# Side-chain choices in an antibody Fv against a DUF427 protein

The target is a DUF427 domain-containing protein, possibly a single domain of it. Its site combines a strand of three isoleucines with loops bearing aromatic, aliphatic and polar side chains.

Target sequence: MKAIWNNQIVAESANTIIIENNHYFPPESINPTYFKDSDTTSTCHWKGTANYKTIVVDGVANEDAAWYYANPSALAKGIAGYYAFWKGVKIES

Starting Fv: VH: QVQLVQSGAEVKKPGASVKVSCKASGYLFDSFLIHWVRQAPGQGLEWMGYIVIVFDYTKYNEKFRGKATMTSDTSASTAYMELSSLRSDDTAVYYCAREGSDSNALKYWGQGTTVTVSS VL: DIVMTQSPSTLSASVGDRVTITCKASQDIDDKLAWYQQKPGKAPKLLISDADTLQSGVPSRFSGSGSGTEFTLTISSLQPDDFATYFCQQNYDDAETFGQGTKLEIK

In silico complex, binder last:
């Protein structure tokens, strides 16, 4: 699976976990040069608090386009540090 | 189409056990939670818990801890809920349900399984 | 556990009436509230998610509002098909809870 923003692969893995129709990419599968910190959070009742990253490729930013659970609930510890994508980040195999 | 099809009605004696099945189709089975919800005759809905199938983790309503056991079989795309040491007040309709894709609300429901416990 | 209290418990109304059902949470649940319709012998049907998001295929006469601790379900012009029992549910906490239900009866 590949996550693509602005025609560049920002994450690639054969070992994504699919939860609620979202591909969760292992932390080692991202290209960290494309990711910027964000103060945005959200809370899922069973996964815990998600943190967000902004994706920037060749000066084109997609604000809060990735989320991850740094410290998920016990129910979701299997995706600790995994990244999922939205806001027009393309997911393809 | 997402579908949840439950096993048929059961009549049991006090002290027995029952295992209700919930066969899922139309989606990737282990990518969503399956909830179990109880409704005693003439009563409201009561949340029993859910199973996080991909990780094989369960969250129980504490009222049902030790009474209910939630499991799954990914190869059969089927969730199970077993009730042990049945009592007459376990008589109810038992539903399985799945969350929607865009929210954690229960969008998809099985038809319900009536469990009757009588001496 | 978060206690969800519905009012009224029973409501008698006529076709064409505007109906409002209230759900109160024992603590702030943000917008994490769903509304369900249930007819006798049938599974519940999801009407509204996240307090105000109407589900696909649900008639536009249904609407939800509220946040925090107080929520309402409104039916703007009651139809014969709307006589049922209605439940709210919080999904803010990992130990989810339903309200006790509101039975909507024909007058």
């Amino acid at each position: 699976m590949k996550a693509i923003w602005n025609n560049q692969i920002v994450a690639e893995s054969a070992n994504t976990i699919i939860i609620e129709n979202n591909h969760y990419f292992p932390p080692e599968s991202i290209n960290p040069t494309y990711f910027k910190d964000s103060d945005t959070t959200s809370t899922c009742h069973w996964k815990g608090t998600a943190n967000y990253k902004t994706i920037v490729v060749d000066g084109v930013a997609n604000e809060d386009a990735a989320w991850y659970y740094a410290n998920p609930s016990a129910l979701a510890k299997g995706i600790a540090g995994y990244y999922a994508f939205w806001k027009g980040v393309k997911i393809e195999s | 189409q997402v579908q949840l099809v439950q096993s048929g009605a059961e009549v049991k004696k006090p002290g027995a056990s029952v295992k209700v099945s919930c066969k899922a189709s139309g989606y990737l089975f282990d990518s969503f939670l399956i909830h179990w919800v109880r409704q005693a005759p003439g009563q409201g809905l009561e949340w029993m818990g859910y199973i996080v199938i991909v990780f094989d983790y369960t969250k129980y309503n504490e009222k049902f801890r030790g009474k209910a056991t939630m499991t799954s079989d990914t190869s059969a795309s089927t969730a199970y809920m077993e009730l042990s040491s049945l009592r007459s007040d376990d008589t109810a309709v038992y539903y399985c349900a799945r969350e929607g894709s865009d929210s954690n609300a229960l969008k998809y429901w099985g038809q319900g399984t009536t469990v009757t416990v009588s001496s | 556990d978060i206690v969800m209290t519905q009012s009224p418990s029973t409501l008698s109304a006529s076709v064409g009436d505007r109906v409002t059902i209230t759900c109160k949470a024992s603590q702030d649940i943000d917008d994490k509230l769903a509304w369900y319709q249930q007819k006798p012998g049938k599974a519940p049907k999801l009407l509204i998610s996240d307090a105000d998001t109407l589900q696909s295929g649900v008639p536009s006469r249904f609407s939800g509002s509220g946040s925090g601790t107080e929520f309402t379900l409104t039916i703007s012009s009651l139809q014969p098909d709307d006589f049922a029992t209605y439940f709210c549910q919080q999904n803010y906490d990992d130990a989810e809870t339903f309200g006790q239900g509101t039975k909507l009866e024909i007058k």

Binder residues carry the prefix H: for the heavy chain or L: for the light chain, and target residues have none, so H45 is a target histidine. Numbering runs sequentially along each chain. All structures and outcomes here are model predictions, and experiments might show something different.

At the start, CDR-H1 lies along I18, E20 and N21 and reaches W46. CDR-H2 covers I17, I19, W46 and the loop around L75, while CDR-H3 and CDR-L3 converge on H45. Each variant is compared with the working design, the best one so far.

## 1. L:E96->F

What does L:E96->F do to affinity for the target? Predicted affinity increases greatly, and this variant becomes the working design.

The CDR-L3 glutamate hydrogen-bonds to H45. Phenylalanine packs against that histidine instead, and nearby L:D94 takes over the hydrogen bonding. H45 thus gains an aromatic neighbor while keeping a polar partner, which plausibly outweighs a few lost heavy-chain contacts, including the bond from H:S101 to N21.

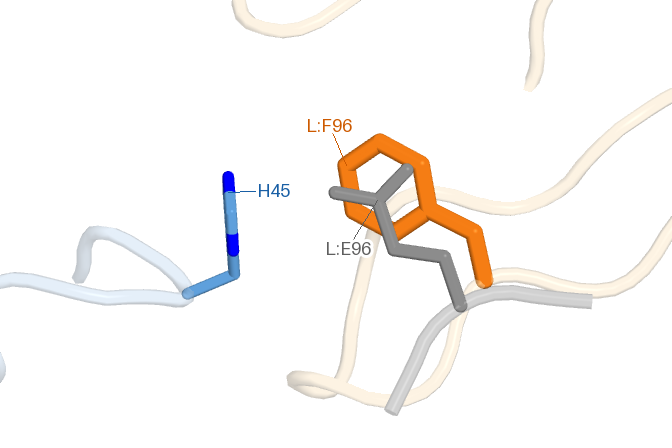
L:E96->F beside H45, with the old side chain in gray, the new one in orange and the target in blue. Throughout, dashed lines are the polar contacts of just the one model drawn; the description keeps to bonds found in a majority of the models.

## 2. H:D30->T

Would ordering H:D30->T give us a better binder? Yes, the prediction is a better binder, and the substitution is kept.

In CDR-H1, the aspartate has no stable contact with the target, and threonine only grazes I18. Its neighbor H:S31, however, gains a hydrogen bond to the backbone of N21. The benefit may be indirect, through a better-seated loop or less negative charge in the region of E20.

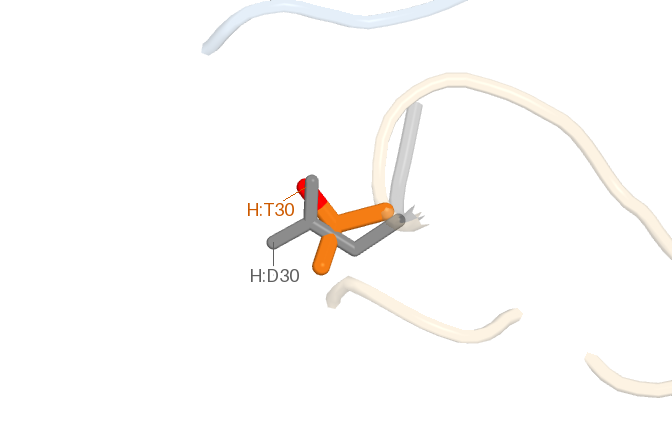
H:D30->T, with no target residue near enough to be drawn.

## 3. H:S31->E

If we introduce H:S31->E, what happens to binding? Computed binding decreases sharply, so serine stays.

Serine rests against I18 and hydrogen-bonds to the backbones of E20 and N21. Glutamate keeps most of this and reaches I19, but gives up one bond to the E20 backbone, while H:V52 loses L75. A longer, acidic side chain probably fits poorly so close to the target's main chain and the acidic E20.

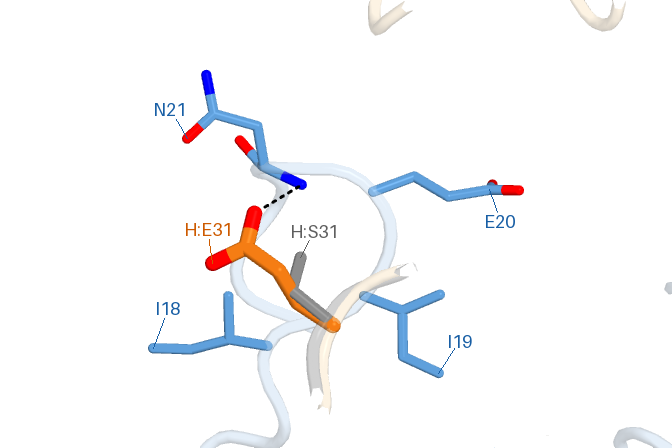
H:S31->E with target residues I18, I19, E20 and N21.

## 4. H:N104->H

Suppose H:N104->H is introduced: how does binding respond? It is predicted to improve, and histidine joins the working design.

Both side chains pack against H45 from CDR-H3, so the contacts alone do not explain the gain. Perhaps the imidazole ring reaches further and offers H45 a broader face than the short amide does.

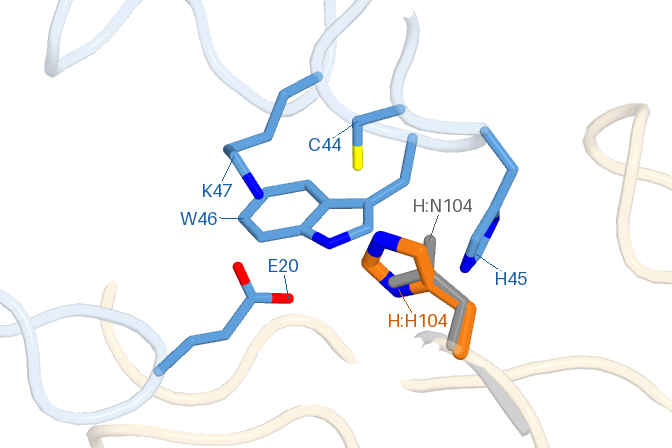
H:N104->H with target E20 and the loop from C44 to K47.

## 5. H:T58->S

Does H:T58->S favor or disfavor binding? In the prediction it does neither, and threonine remains.

This CDR-H2 position only brushes L75 with either residue. The methyl group that serine lacks seems to do little at the interface.

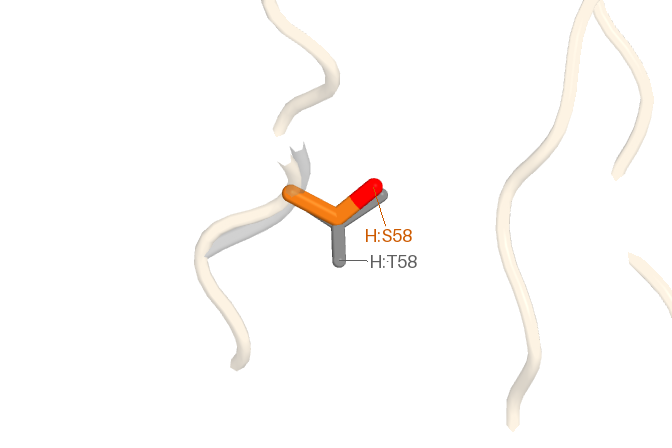
H:T58->S, with no target residue close enough to show.

## 6. H:H104->T

How does H:H104->T affect affinity? Modeled affinity falls steeply, so histidine is retained.

Threonine still touches H45, but it is short and branches near the backbone, so it probably covers the ring less well. Contacts also shift elsewhere: L:D94 loses W46, H:Y57 loses K77, and H:F55 trades I17 for W46 and A76.

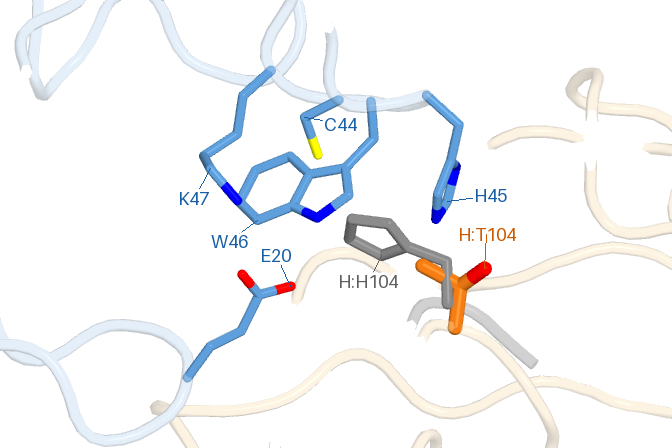
H:H104->T with target residues E20, C44, H45, W46 and K47.

## 7. H:L33->E

Would H:L33->E give us a better binder than we have now? No, a much worse one is predicted, and the working design stands.

The CDR-H1 leucine lies against W46. With glutamate, no reliable bound arrangement emerges, so its contacts cannot be described. A reasonable inference is that burying a carboxylate beside the indole costs hydration and sacrifices hydrophobic packing.

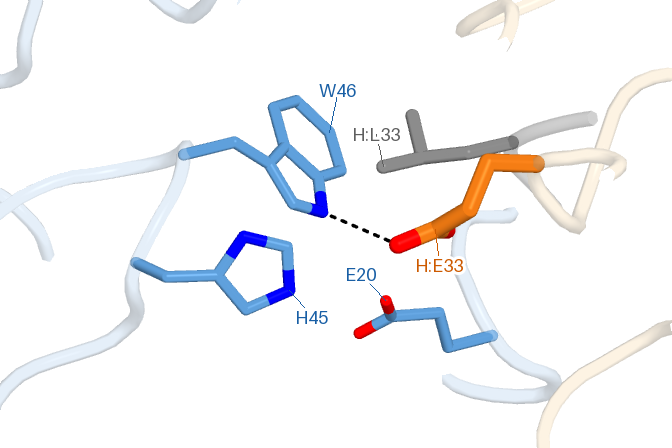
H:L33->E with target residues E20, H45 and W46.

## 8. H:L33->S

What happens to binding if we make H:L33->S? Predicted binding drops heavily, and leucine stays.

Again the complex cannot be placed with confidence. Serine is uncharged, so charge alone cannot account for both results here. Each substitution removes the nonpolar bulk that meets W46, which is the likelier common cause.

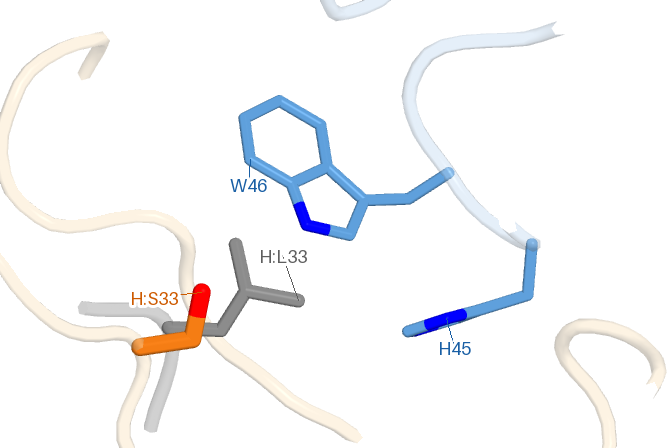
H:L33->S with target residues H45 and W46.

## 9. H:V52->F

Suppose the binder carries H:V52->F: what becomes of binding? It is expected to weaken greatly, so valine is kept.

Valine in CDR-H2 touches both W46 and L75, whereas phenylalanine touches only W46. H:Y50 also comes away from W46, and H:S31 loses hydrogen bonds to the E20 and N21 backbones. The ring is probably too large for this space and displaces its neighbors, even though it is hydrophobic too.

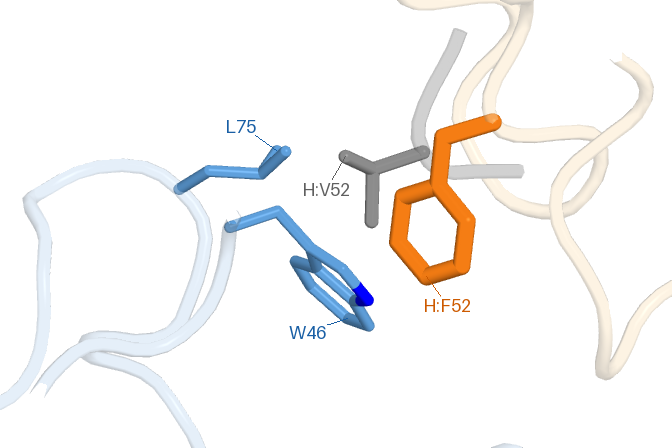
H:V52->F with target residues W46 and L75.

## 10. L:F96->K

Is binding favored or disfavored by L:F96->K? It is strongly disfavored in the prediction, and phenylalanine remains.

Lysine scarcely reaches H45, where the ring packs against it, and L:D94 stops packing there too. A new hydrogen bond from H:H104 to H45 apparently cannot compensate. With both glutamate and lysine ranking below phenylalanine, this position seems to suit a nonpolar ring better than either charge.

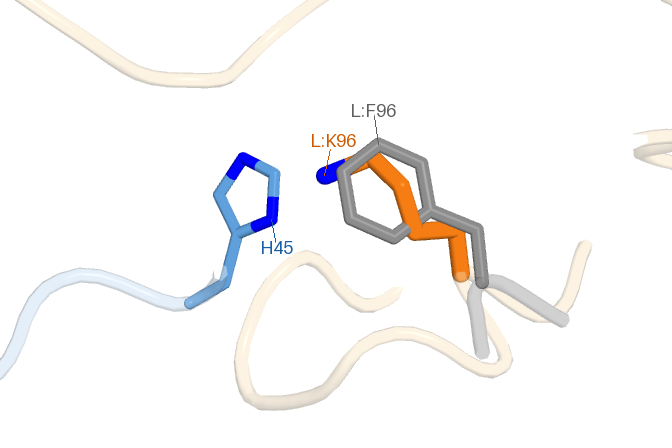
L:F96->K beside target residue H45.

## 11. H:Y57->K

What is the effect of H:Y57->K on affinity? Computed affinity increases, and lysine is carried forward.

The CDR-H2 tyrosine leans on L75 and K77. Lysine keeps the L75 contact, leaves K77 and hydrogen-bonds to the backbone of A74. Nearby, H:F55 gains A76 while H:V52 loses L75. Lysine may suit this spot because its methylenes can lie against leucine while its amine reaches a backbone carbonyl.

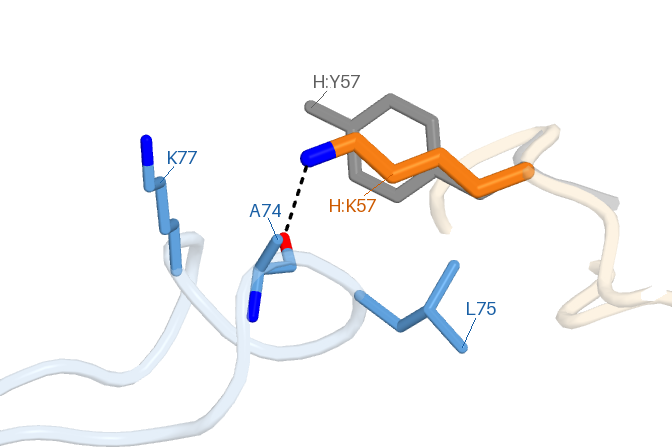
H:Y57->K with target residues A74, L75 and K77.

## 12. H:T58->V

Would we get a better binder by ordering H:T58->V? No, the prediction is an equivalent binder, and threonine stays.

Valine replaces the hydroxyl with a methyl group and likewise only skims L75. Together with the serine variant, this suggests a peripheral position that tolerates small side chains, polar or not.

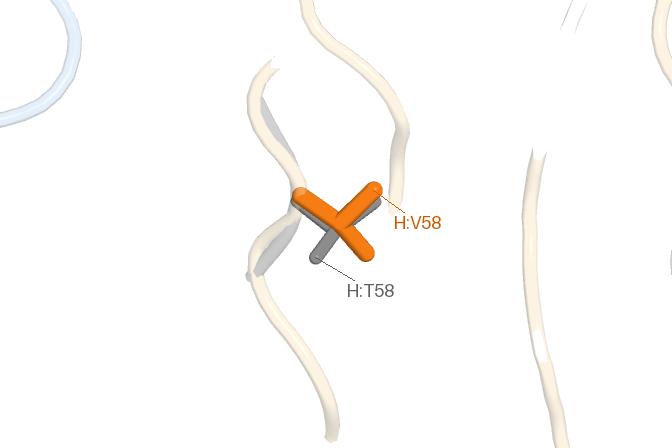
H:T58->V, with no target residue within drawing range.

## 13. H:H35->R

If H:H35->R goes in, what happens to binding? Modeled binding decreases markedly, and the variant is set aside.

Both residues make only glancing contact with H45 from CDR-H1, but the surroundings change. H:Y50 loses H45 and H:S31 loses hydrogen bonds to the E20 and N21 backbones, although H:S31 gains I18 and H:H104 bonds to H45. The long, charged arginine may disturb how the loops sit, so a light contact need not mean a tolerant position.

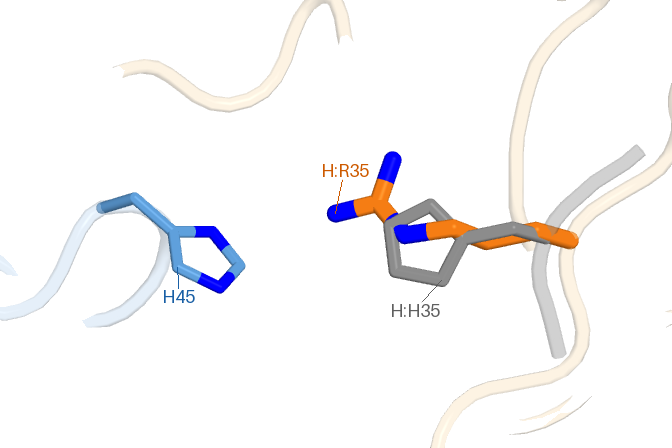
H:H35->R near target residue H45.

## 14. H:H104->Q

Suppose we make H:H104->Q: how would binding change? Little change is expected, so the working design keeps histidine.

Glutamine packs against H45 and adds a hydrogen bond to its backbone, with no clear net benefit. It is one methylene longer than the original asparagine, which suggests that reach matters here more than aromaticity.

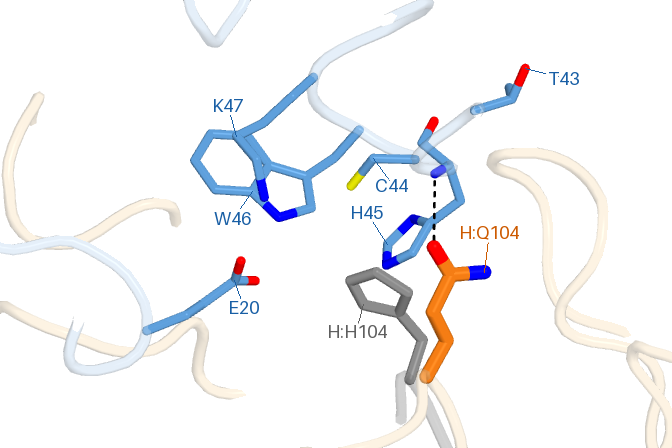
H:H104->Q with target E20 and the stretch from T43 to K47.

## 15. H:H104->Y

Does H:H104->Y work for or against binding? It is predicted to do neither, and histidine again stays.

Tyrosine maintains the H45 contact and extends to C44. Histidine, glutamine and tyrosine rank alike, above the shorter asparagine and threonine. Once a side chain is long enough to cover H45, extra contact seems to add little.

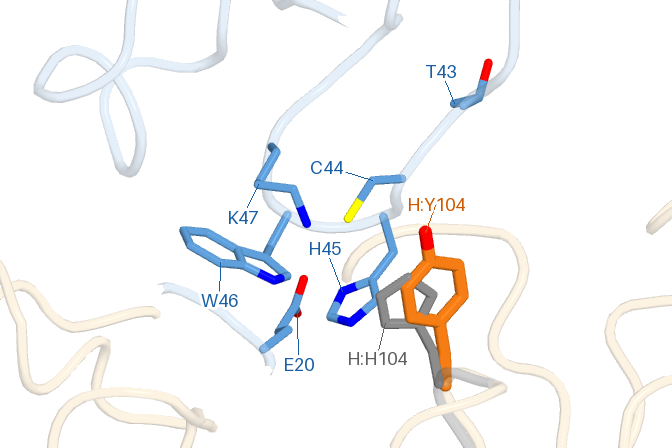
H:H104->Y with target residues E20 and T43 through K47.

## 16. H:E99->K

What does H:E99->K mean for affinity? Predicted affinity decreases, so glutamate is retained.

This CDR-H3 glutamate sits near the like-charged E20 but also hydrogen-bonds to H45. Lysine removes the repulsion and packs against E20, yet forfeits that bond. L:D94 also loses its packing on H45, and H:S31 loses bonds to the target backbone. These losses plausibly cost more than the charge reversal returns.

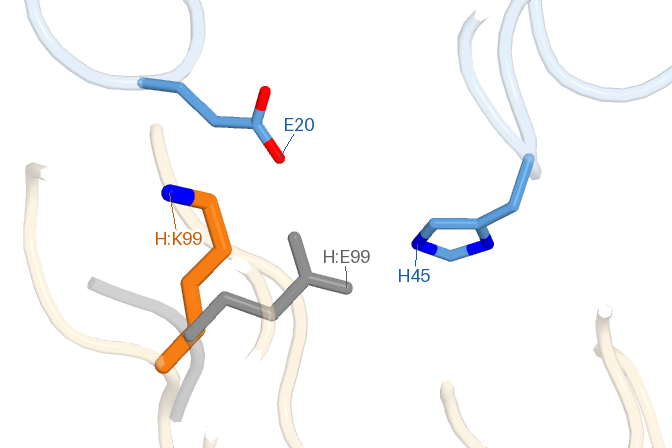
H:E99->K with target residues E20 and H45.

## What this target wants from a binder

The best design combines L:E96->F, H:D30->T, H:N104->H and H:Y57->K. It is predicted to bind far better than the start, with a confidently modeled interface.

Final Fv: VH: QVQLVQSGAEVKKPGASVKVSCKASGYLFTSFLIHWVRQAPGQGLEWMGYIVIVFDKTKYNEKFRGKATMTSDTSASTAYMELSSLRSDDTAVYYCAREGSDSHALKYWGQGTTVTVSS VL: DIVMTQSPSTLSASVGDRVTITCKASQDIDDKLAWYQQKPGKAPKLLISDADTLQSGVPSRFSGSGSGTEFTLTISSLQPDDFATYFCQQNYDDAFTFGQGTKLEIK

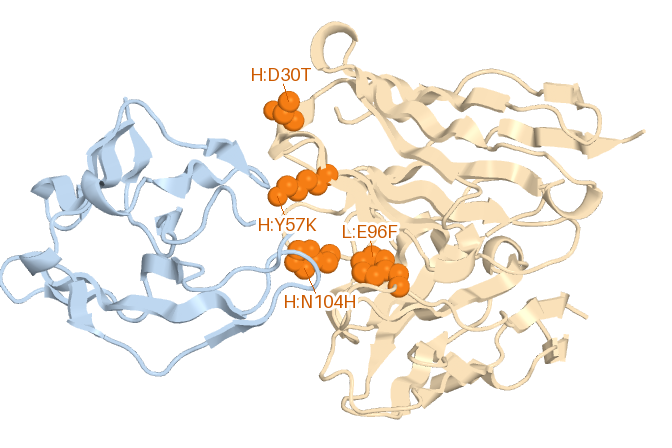
The final complex, with the target in pale blue, the binder in pale orange and the side chains that differ from the start as orange spheres.

The predictions favor surrounding H45 with both packing and polar partners: phenylalanine at L:96, histidine, glutamine or tyrosine at H:104, and hydrogen bonds from H:E99 and L:D94. Against W46, they favor modestly sized aliphatic side chains, H:L33 and H:V52, alongside H:Y50.

In the final model, H:L28, H:V54 and H:F55 cover the isoleucine strand, though no variant tests them. The backbone at E20 and N21 is better served by the small H:S31, with threonine beside it, and the A74 and L75 loop by lysine at H:57. Position H:58 accepts small changes.

The predictions disfavor charge at L:96, serine or glutamate at H:33, short side chains at H:104, an aromatic ring at H:52, and long charged residues at H:31 or H:35. They also weigh against reversing the charge at H:99 at the expense of its hydrogen bond to H45.